The target was a DUF4286 domain-containing protein from the Microgenomates group: MKVLQWSMTIPNNKEQAFIKWFDEFAGPTLEGFGAKKHELHKVEDKQIIGRQTLEKNRFIERVYFEDSFNLPDYFTNVKNNSEAHKLSQSYEEIFGATDIELRILVSP

The starting binder was a 126-residue nanobody (VHH): QVQLVETGGGLVQPGGSLRLSCTASGFTSGMIILRWVRQAPGKGLEWLSGIIVDSGVGTYADSVKGRFTISRDNAKNTLYLQMNSLQPDDTAVYFCAALVFSRNRARGTTTIFDYWGQGTQVTVSS

Co-folded model of the target and the binder:
């Protein structure tokens, strides 16, 4: 599996609406672009091992693709797709997402 | 049939206040986000503020944060933009817009609709 892992901070007062929106709309839309699975996790504030972070209201989104999936084509298609563009803009403009990071995870 | 109608535009002096209204109707289902967007003369569209209908929580662009307030009257299906401390740079056509996320559960798809009003002119001039 290839995994797009997004992480972001969501303001506390927008958290419930963000979770509902992701589960009902954003996640399923990402599956329509060829993902096999989507997940949303809230990061616990308490660090169990390692240096204590002061990050609050951190969320991790994971979108899973088969190993044969062409991620460069996906990114190109998303850039040129009006629905994907509106989805992407909603994170910041509607839900106030900040400190947005993307990592690609692959099986070793 | 979705309809968005803006009112409340006009001429105001610098430092003044104005309240825009938008009557929003005809939505059937989905998550509805109401927005205010403006277009100054010779410029592109600038997103100002949005509100999620279900939660009532507003989000603001940095350019208007602290001066503009978005709100909604559920009983009247009316979106408001309260604009304070207006300056000449705030002169623009102001649009009410709706972004609607609608899920087709039979197909497993989401459709995103983007509806716009006709706009109302705000002019800030001495």

The site comprised two helical stretches of the target, one presenting Asn13, Lys14, Trp21, Phe25, Pro28 and Thr29, and the other Glu83, Lys86, Glu93, Ile94 and Phe95. The nanobody met this mix of hydrophobic and polar residues with all three complementarity-determining regions (CDRs) and its framework residue Trp47. Numbering is sequential along each chain and follows no antibody scheme. All structures and binding effects were computed rather than measured. Each variant was built on and compared with the best design so far, termed the template.

In terms of predicted binding, p.Ile33Val+p.Thr111Ser was an improvement over the starting design. In CDR1, valine kept the packing against target Ile94 with one carbon fewer, while CDR3 position 111 only grazed target Glu83 before and after. Binder Thr59 gained a hydrogen bond to the backbone of target Glu93, and binder Thr110 lost its packing against target Phe25. Neither replacement could be credited alone, and both entered the template.

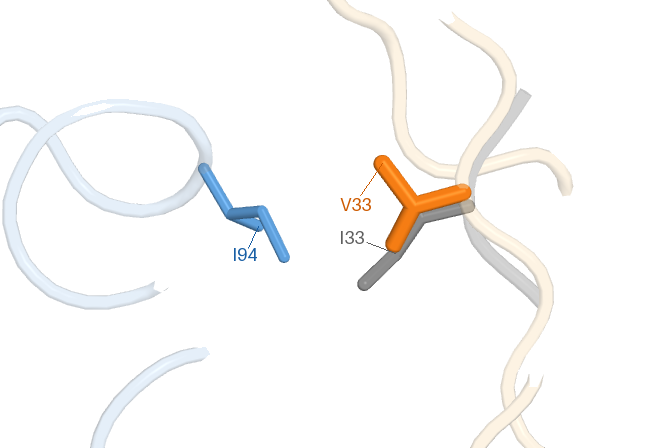
Replacement p.Ile33Val beside target Ile94, with the old side chain in gray, the new one in orange and the target residue in blue. Each close-up shows one of several predicted models, with close polar atoms joined by dashes; a bond that most other predictions lack is treated as absent in the text.

When p.Ser102Met was introduced, the prediction was looser binding. Serine and methionine at this CDR3 position both made only marginal contact with target Phe25, although binder Thr110 regained its packing on that ring. The larger hydrophobic side chain thus found no real partner, but the contacts did not explain the decline.

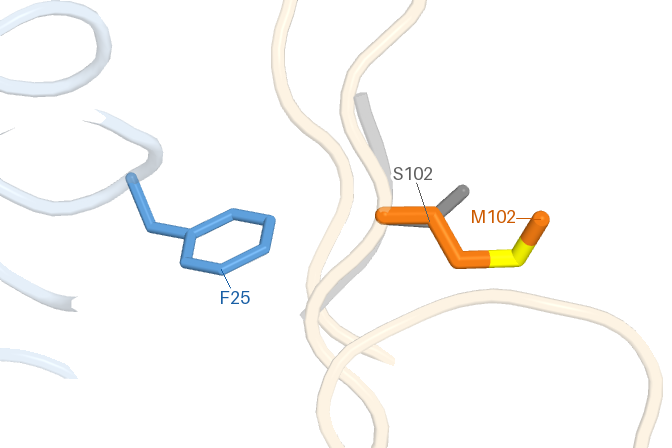
Replacement p.Ser102Met with target Phe25.

Carrying p.Arg103Leu, the binder was predicted to attach less firmly. Arg103 in CDR3 had lain against target Glu24, Phe25 and Pro28, whereas leucine kept only Phe25. Binder Thr110 picked up target Pro28, but binder Arg105 lost its salt bridge with target Glu24. A long, positive side chain probably suited this acidic edge of the site better than a short, nonpolar one.

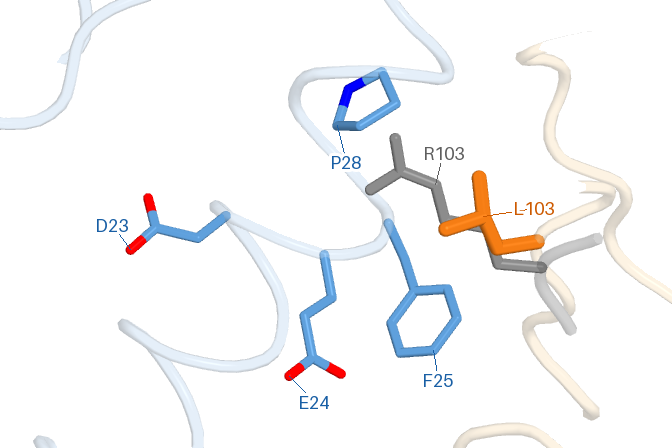
Replacement p.Arg103Leu with target Asp23, Glu24, Phe25 and Pro28.

Relative to the template, p.Thr59Ser gave a binder computed to be about equivalent, and it was not adopted. Thr59 in CDR2 had rested against target Lys14 and Glu93 and hydrogen-bonded to the Glu93 backbone. Serine, which lacks the methyl group, merely brushed these residues and target Ile94, suggesting that the threonine contacts contributed little.

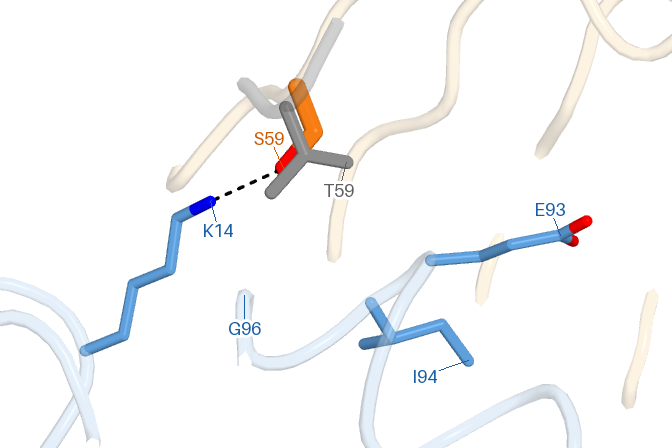
Replacement p.Thr59Ser with target Lys14, Glu93, Ile94 and Gly96.

For modelled binding, p.Val57Asp was a step forward from the template. Valine in CDR2 had simply leaned on target Lys14, whereas aspartate formed a hydrogen bond to target Asn13 and a backbone hydrogen bond to Lys14. Binder Thr59 ceased to pack against that lysine. A small acidic residue plausibly matched the neighboring amide and positive charge better than a hydrophobic one, and Asp57 was carried forward.

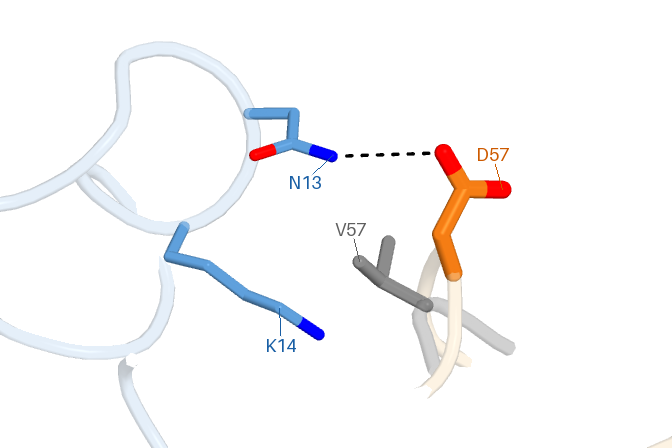
Replacement p.Val57Asp with target Asn13 and Lys14.

Introducing p.Val33Leu led to much looser predicted binding. Leucine reached target Phe95 as well as Ile94, and binder Met31 and Thr110 gained packing on target Lys20 and Phe25, respectively. However, binder Phe101 left target Ile94, and the hydrogen bonds from binder Thr110 and Ile112 to target Thr29 and Glu83 disappeared. Leucine branches farther from the backbone than valine or isoleucine, and this shape may have unseated CDR3.

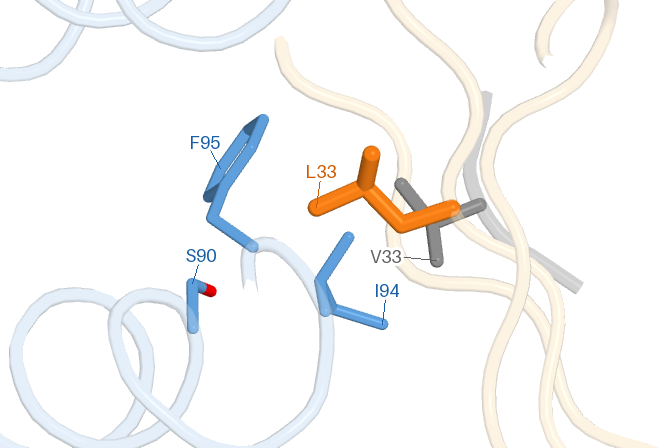
Replacement p.Val33Leu with target Ser90, Ile94 and Phe95.

With p.Gly58Thr, the binder was expected to attach about as firmly as before. Glycine in CDR2 had scarcely met target Lys14, whereas threonine made a backbone hydrogen bond to it, and binder Thr59 gained packing on target Lys14 and Ile94. Binder Asp57, however, lost its hydrogen bonds to target Asn13 and Lys14. The changes appeared to cancel, and the template kept Gly58.

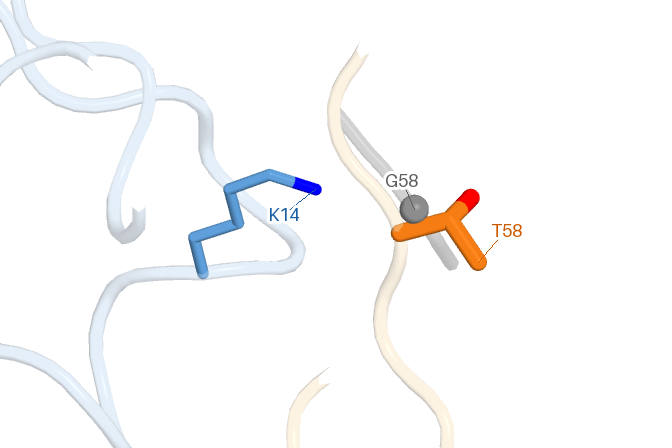
Replacement p.Gly58Thr with target Lys14.

Compared with the template, p.Val33Glu made the nanobody a far poorer predicted binder. Glutamate still lay against target Ile94, placing a charge beside a hydrocarbon side chain, which was probably costly. Binder Met31 lost target Trp21 and Phe25, and binder Trp47 lost target Glu93. New packing by binder Ile32 on target Trp21 and Ile94, and by binder Ile52 on target Lys14, did not compensate.

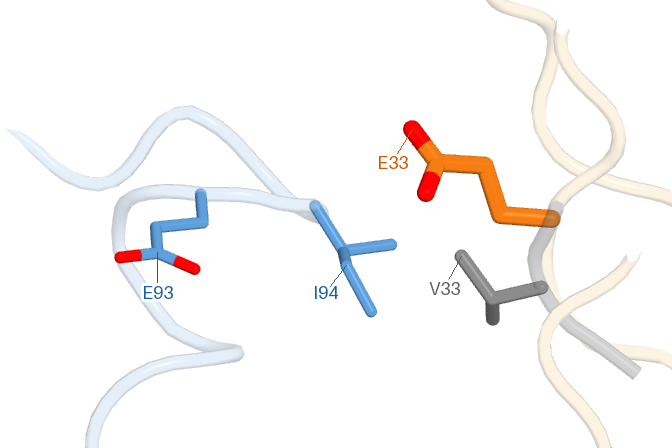
Replacement p.Val33Glu with target Glu93 and Ile94.

In computed binding, p.Met31Tyr was a step backward. Tyrosine in CDR1 preserved the methionine's contacts with target Trp21, Phe25 and Phe95 and added a hydrogen bond to the backbone of target Ala17. Elsewhere, binder Asp114 lost its salt bridge with target Lys86. Flexible methionine may have fitted the aromatic cluster more easily than a rigid ring, although the local contacts showed no defect.

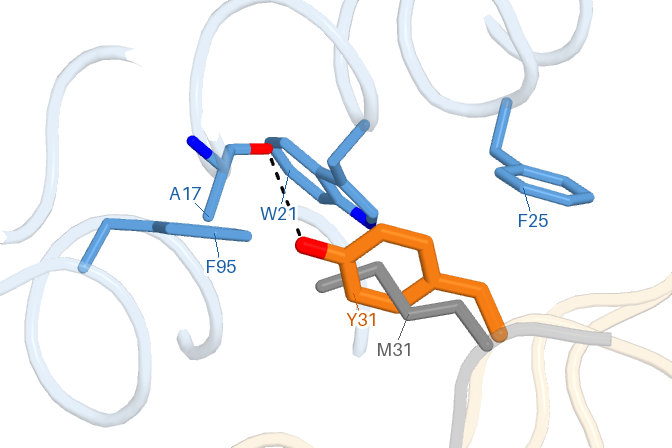
Replacement p.Met31Tyr with target Ala17, Trp21, Phe25 and Phe95.

Once p.Thr110Leu was introduced, modelled binding loosened. This CDR3 position exchanged a hydrogen bond to target Thr29 for packing on target Phe25 and Pro28. Binder Arg103 lost contact with that phenylalanine, and the salt bridge between binder Asp114 and target Lys86 was lost. The added hydrophobic surface seemingly did not repay the missing hydroxyl and the disturbed contacts.

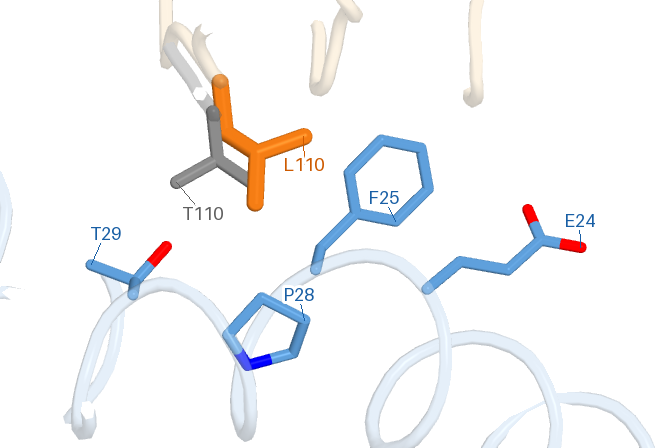
Replacement p.Thr110Leu with target Glu24, Phe25, Pro28 and Thr29.

Bearing p.Ser111Arg+p.Ile112Tyr, the binder was predicted to attach far less firmly. In the template's CDR3, Ser111 had only skimmed target Glu83, but Ile112 had packed against target Glu83, Lys86 and Leu87 and made a backbone hydrogen bond to Glu83. The variant could not be placed reliably on the target. Two bulkier residues may have crowded this helix, though their effects could not be separated.

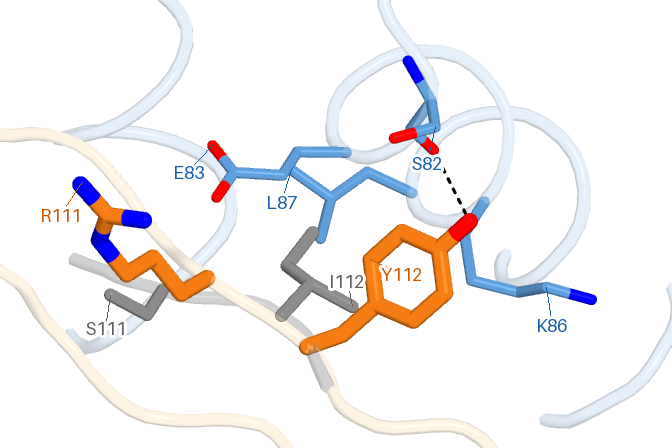
Replacements p.Ser111Arg+p.Ile112Tyr with target Ser82, Glu83, Lys86 and Leu87.

Against the template, p.Arg103Glu produced a much poorer binder in the calculations. Arginine had packed against target Phe25, whereas glutamate hardly reached target Glu24 or Phe25, and binder Thr110 gained contact with the ring. Repulsion from target Asp23 and Glu24 was a likely cause, consistent with the milder penalty seen earlier for neutral leucine.

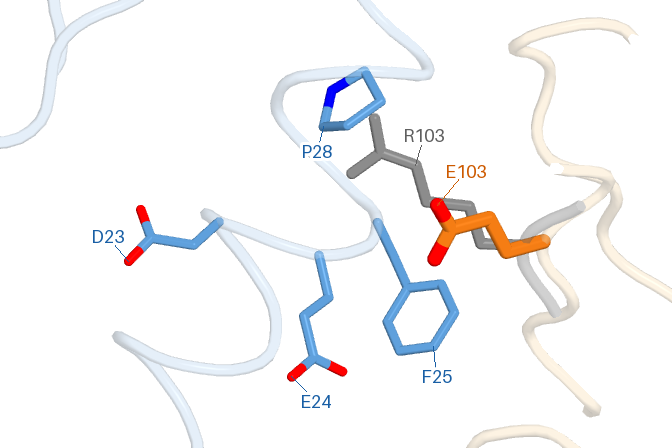
Replacement p.Arg103Glu with target Asp23, Glu24, Phe25 and Pro28.

In terms of predicted affinity, p.Asp57His was a loss. Histidine rested against target Asn13 without the aspartate's hydrogen bonds to Asn13 and Lys14, while binder Thr59 regained packing on target Lys14. As with valine, packing alone at position 57 appeared less useful than a compact, negatively charged hydrogen-bond acceptor.

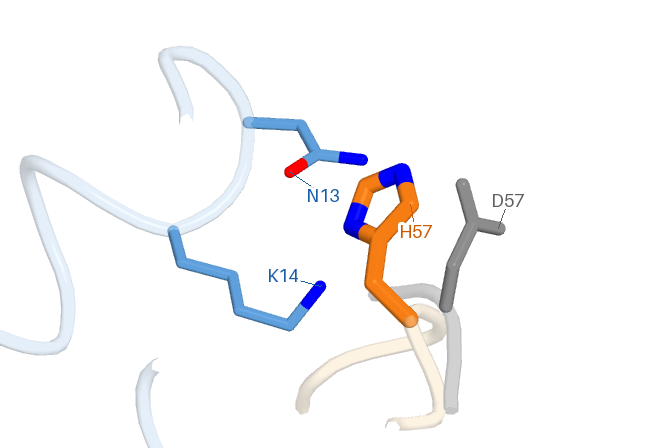
Replacement p.Asp57His with target Asn13 and Lys14.

When p.Phe101Met was introduced, far looser binding was computed. Phe101 in CDR3 had bridged the two helical stretches by contacting target Trp21, Phe25 and Ile94. With methionine, no dependable binding arrangement emerged. Hydrophobicity alone therefore seemed insufficient here, and the broad, flat ring probably mattered.

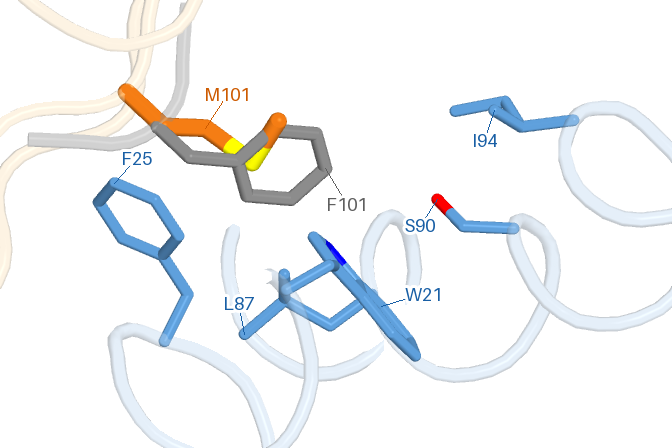
Replacement p.Phe101Met with target Trp21, Phe25, Leu87, Ser90 and Ile94.

Carrying p.Gly58Leu+p.Ile112Leu, the binder was expected to hold the target much less firmly. Binder Leu58 made a backbone hydrogen bond to target Lys14 while its neighbor Asp57 lost its hydrogen bonds, as had happened with Thr58. Binder Leu112 retained the contacts with target Glu83 and Lys86 but lost target Leu87, which binder Phe101 now touched. Either the bulk at 58 or the altered branching at 112, or both, could have been responsible.

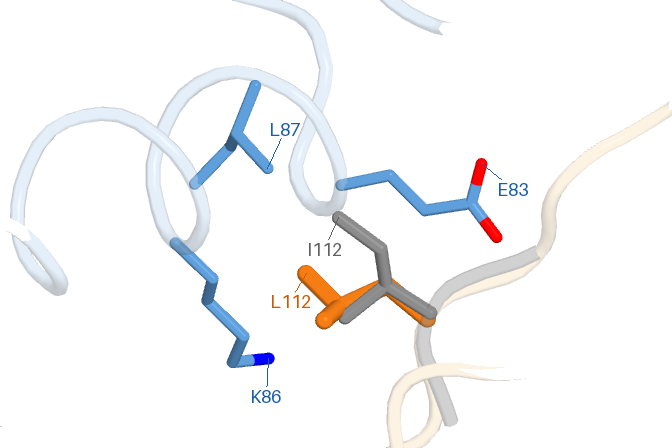
Replacement p.Ile112Leu with target Glu83, Lys86 and Leu87.

Relative to the template, p.Asp57Tyr+p.Asp114Tyr yielded a far weaker predicted binder. The replacements removed the CDR2 aspartate that bonded to target Asn13 and Lys14 and the CDR3 aspartate that formed a salt bridge with target Lys86. The resulting complex was too uncertain to interpret. Exchanging acids near lysines for large rings was plausibly unfavorable, but neither replacement was tested alone.

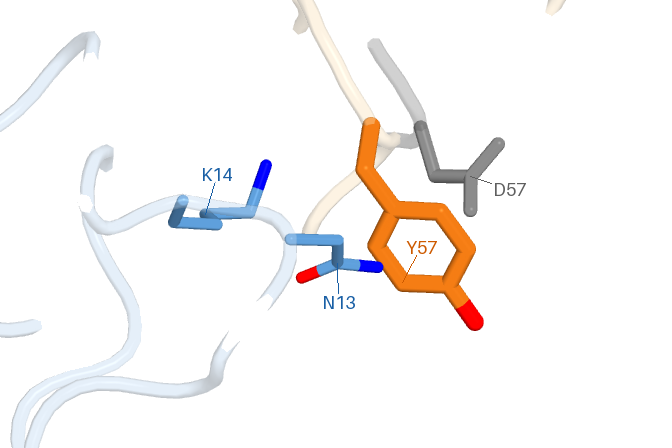
Replacement p.Asp57Tyr with target Asn13 and Lys14.

For modelled binding, p.Ile52Tyr was a setback. Isoleucine in CDR2 had packed against target Ile94, whereas tyrosine contacted target Ala17 instead, and binder Thr59 gained packing on target Lys14. The small alanine was probably a poor substitute for the aliphatic contact with Ile94.

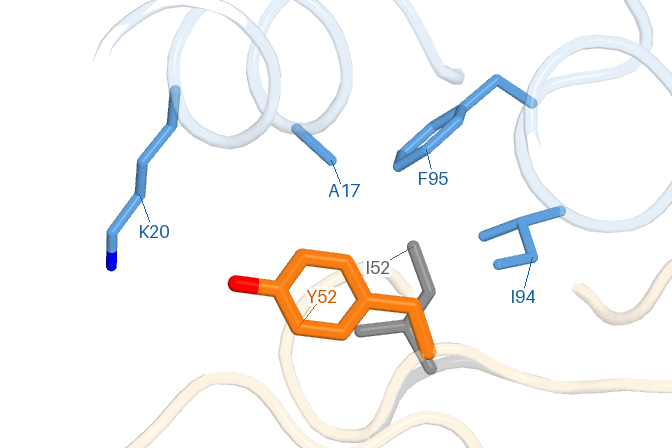
Replacement p.Ile52Tyr with target Ala17, Lys20, Ile94 and Phe95.

Introducing p.Asp57Glu+p.Phe101Leu gave much looser computed binding, with no trustworthy placement of the nanobody. Glutamate kept the charge but lengthened the side chain that had faced target Asn13 and Lys14. Leucine removed the ring that had met target Trp21, Phe25 and Ile94. The resemblance to p.Phe101Met pointed toward the lost ring, although a contribution from binder Glu57 could not be excluded.

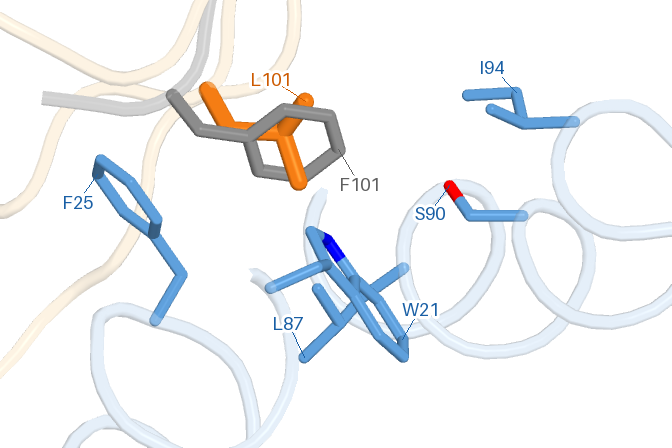
Replacement p.Phe101Leu with target Trp21, Phe25, Leu87, Ser90 and Ile94.

With p.Phe113Thr, the binder was predicted to attach more firmly, and the replacement entered the template. Neither residue at this CDR3 position made a persistent contact with the target, so direct contacts did not explain the gain. Binder Thr110 acquired packing on target Pro28, which suggested an indirect effect on how the loop sat.

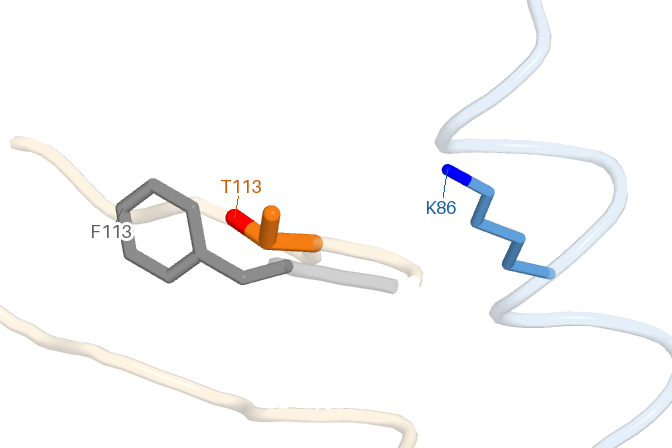
Replacement p.Phe113Thr with target Lys86.

The best design overall carried p.Ile33Val+p.Val57Asp+p.Thr111Ser+p.Phe113Thr: QVQLVETGGGLVQPGGSLRLSCTASGFTSGMIVLRWVRQAPGKGLEWLSGIIVDSGDGTYADSVKGRFTISRDNAKNTLYLQMNSLQPDDTAVYFCAALVFSRNRARGTTSITDYWGQGTQVTVSS

Its predicted binding ranked far above that of the starting design, and its interface was modelled with moderate confidence.

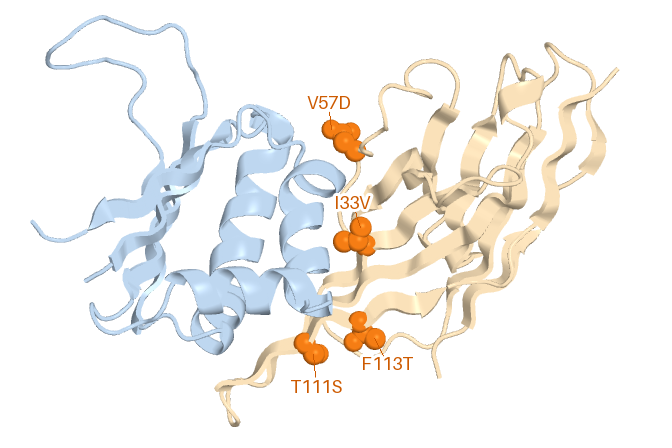
The final complex, with the target in pale blue, the binder in pale orange and the side chains that differ from the start as orange spheres.

Taken together, the predictions favored a binder that covered target Trp21, Phe25, Ile94 and Phe95 with closely fitted hydrophobic side chains. On the binder, this meant an aromatic phenylalanine at 101, a flexible methionine at 31, a compact β-branched residue such as valine at 33 and an aliphatic isoleucine at 52. Around this core, they favored a short acid at binder position 57 facing target Asn13 and Lys14, arginine at 103 beside target Glu24, and threonine at 110 to hydrogen-bond with target Thr29. Binder Ile112 and Asp114 covered the target helix around Lys86, although both were varied only alongside other replacements. Threonine was preferred to phenylalanine at binder position 113, while 58 tolerated threonine and 59 serine.

The predictions disfavored negative charge at binder positions 33 and 103, loss of the ring at 101, rings at 31, 52 and 57, methionine at 102, and leucine at 33, 103 or 110. Several larger side chains added contacts yet lowered predicted binding, so shape and polar matching appeared to count for more than added bulk.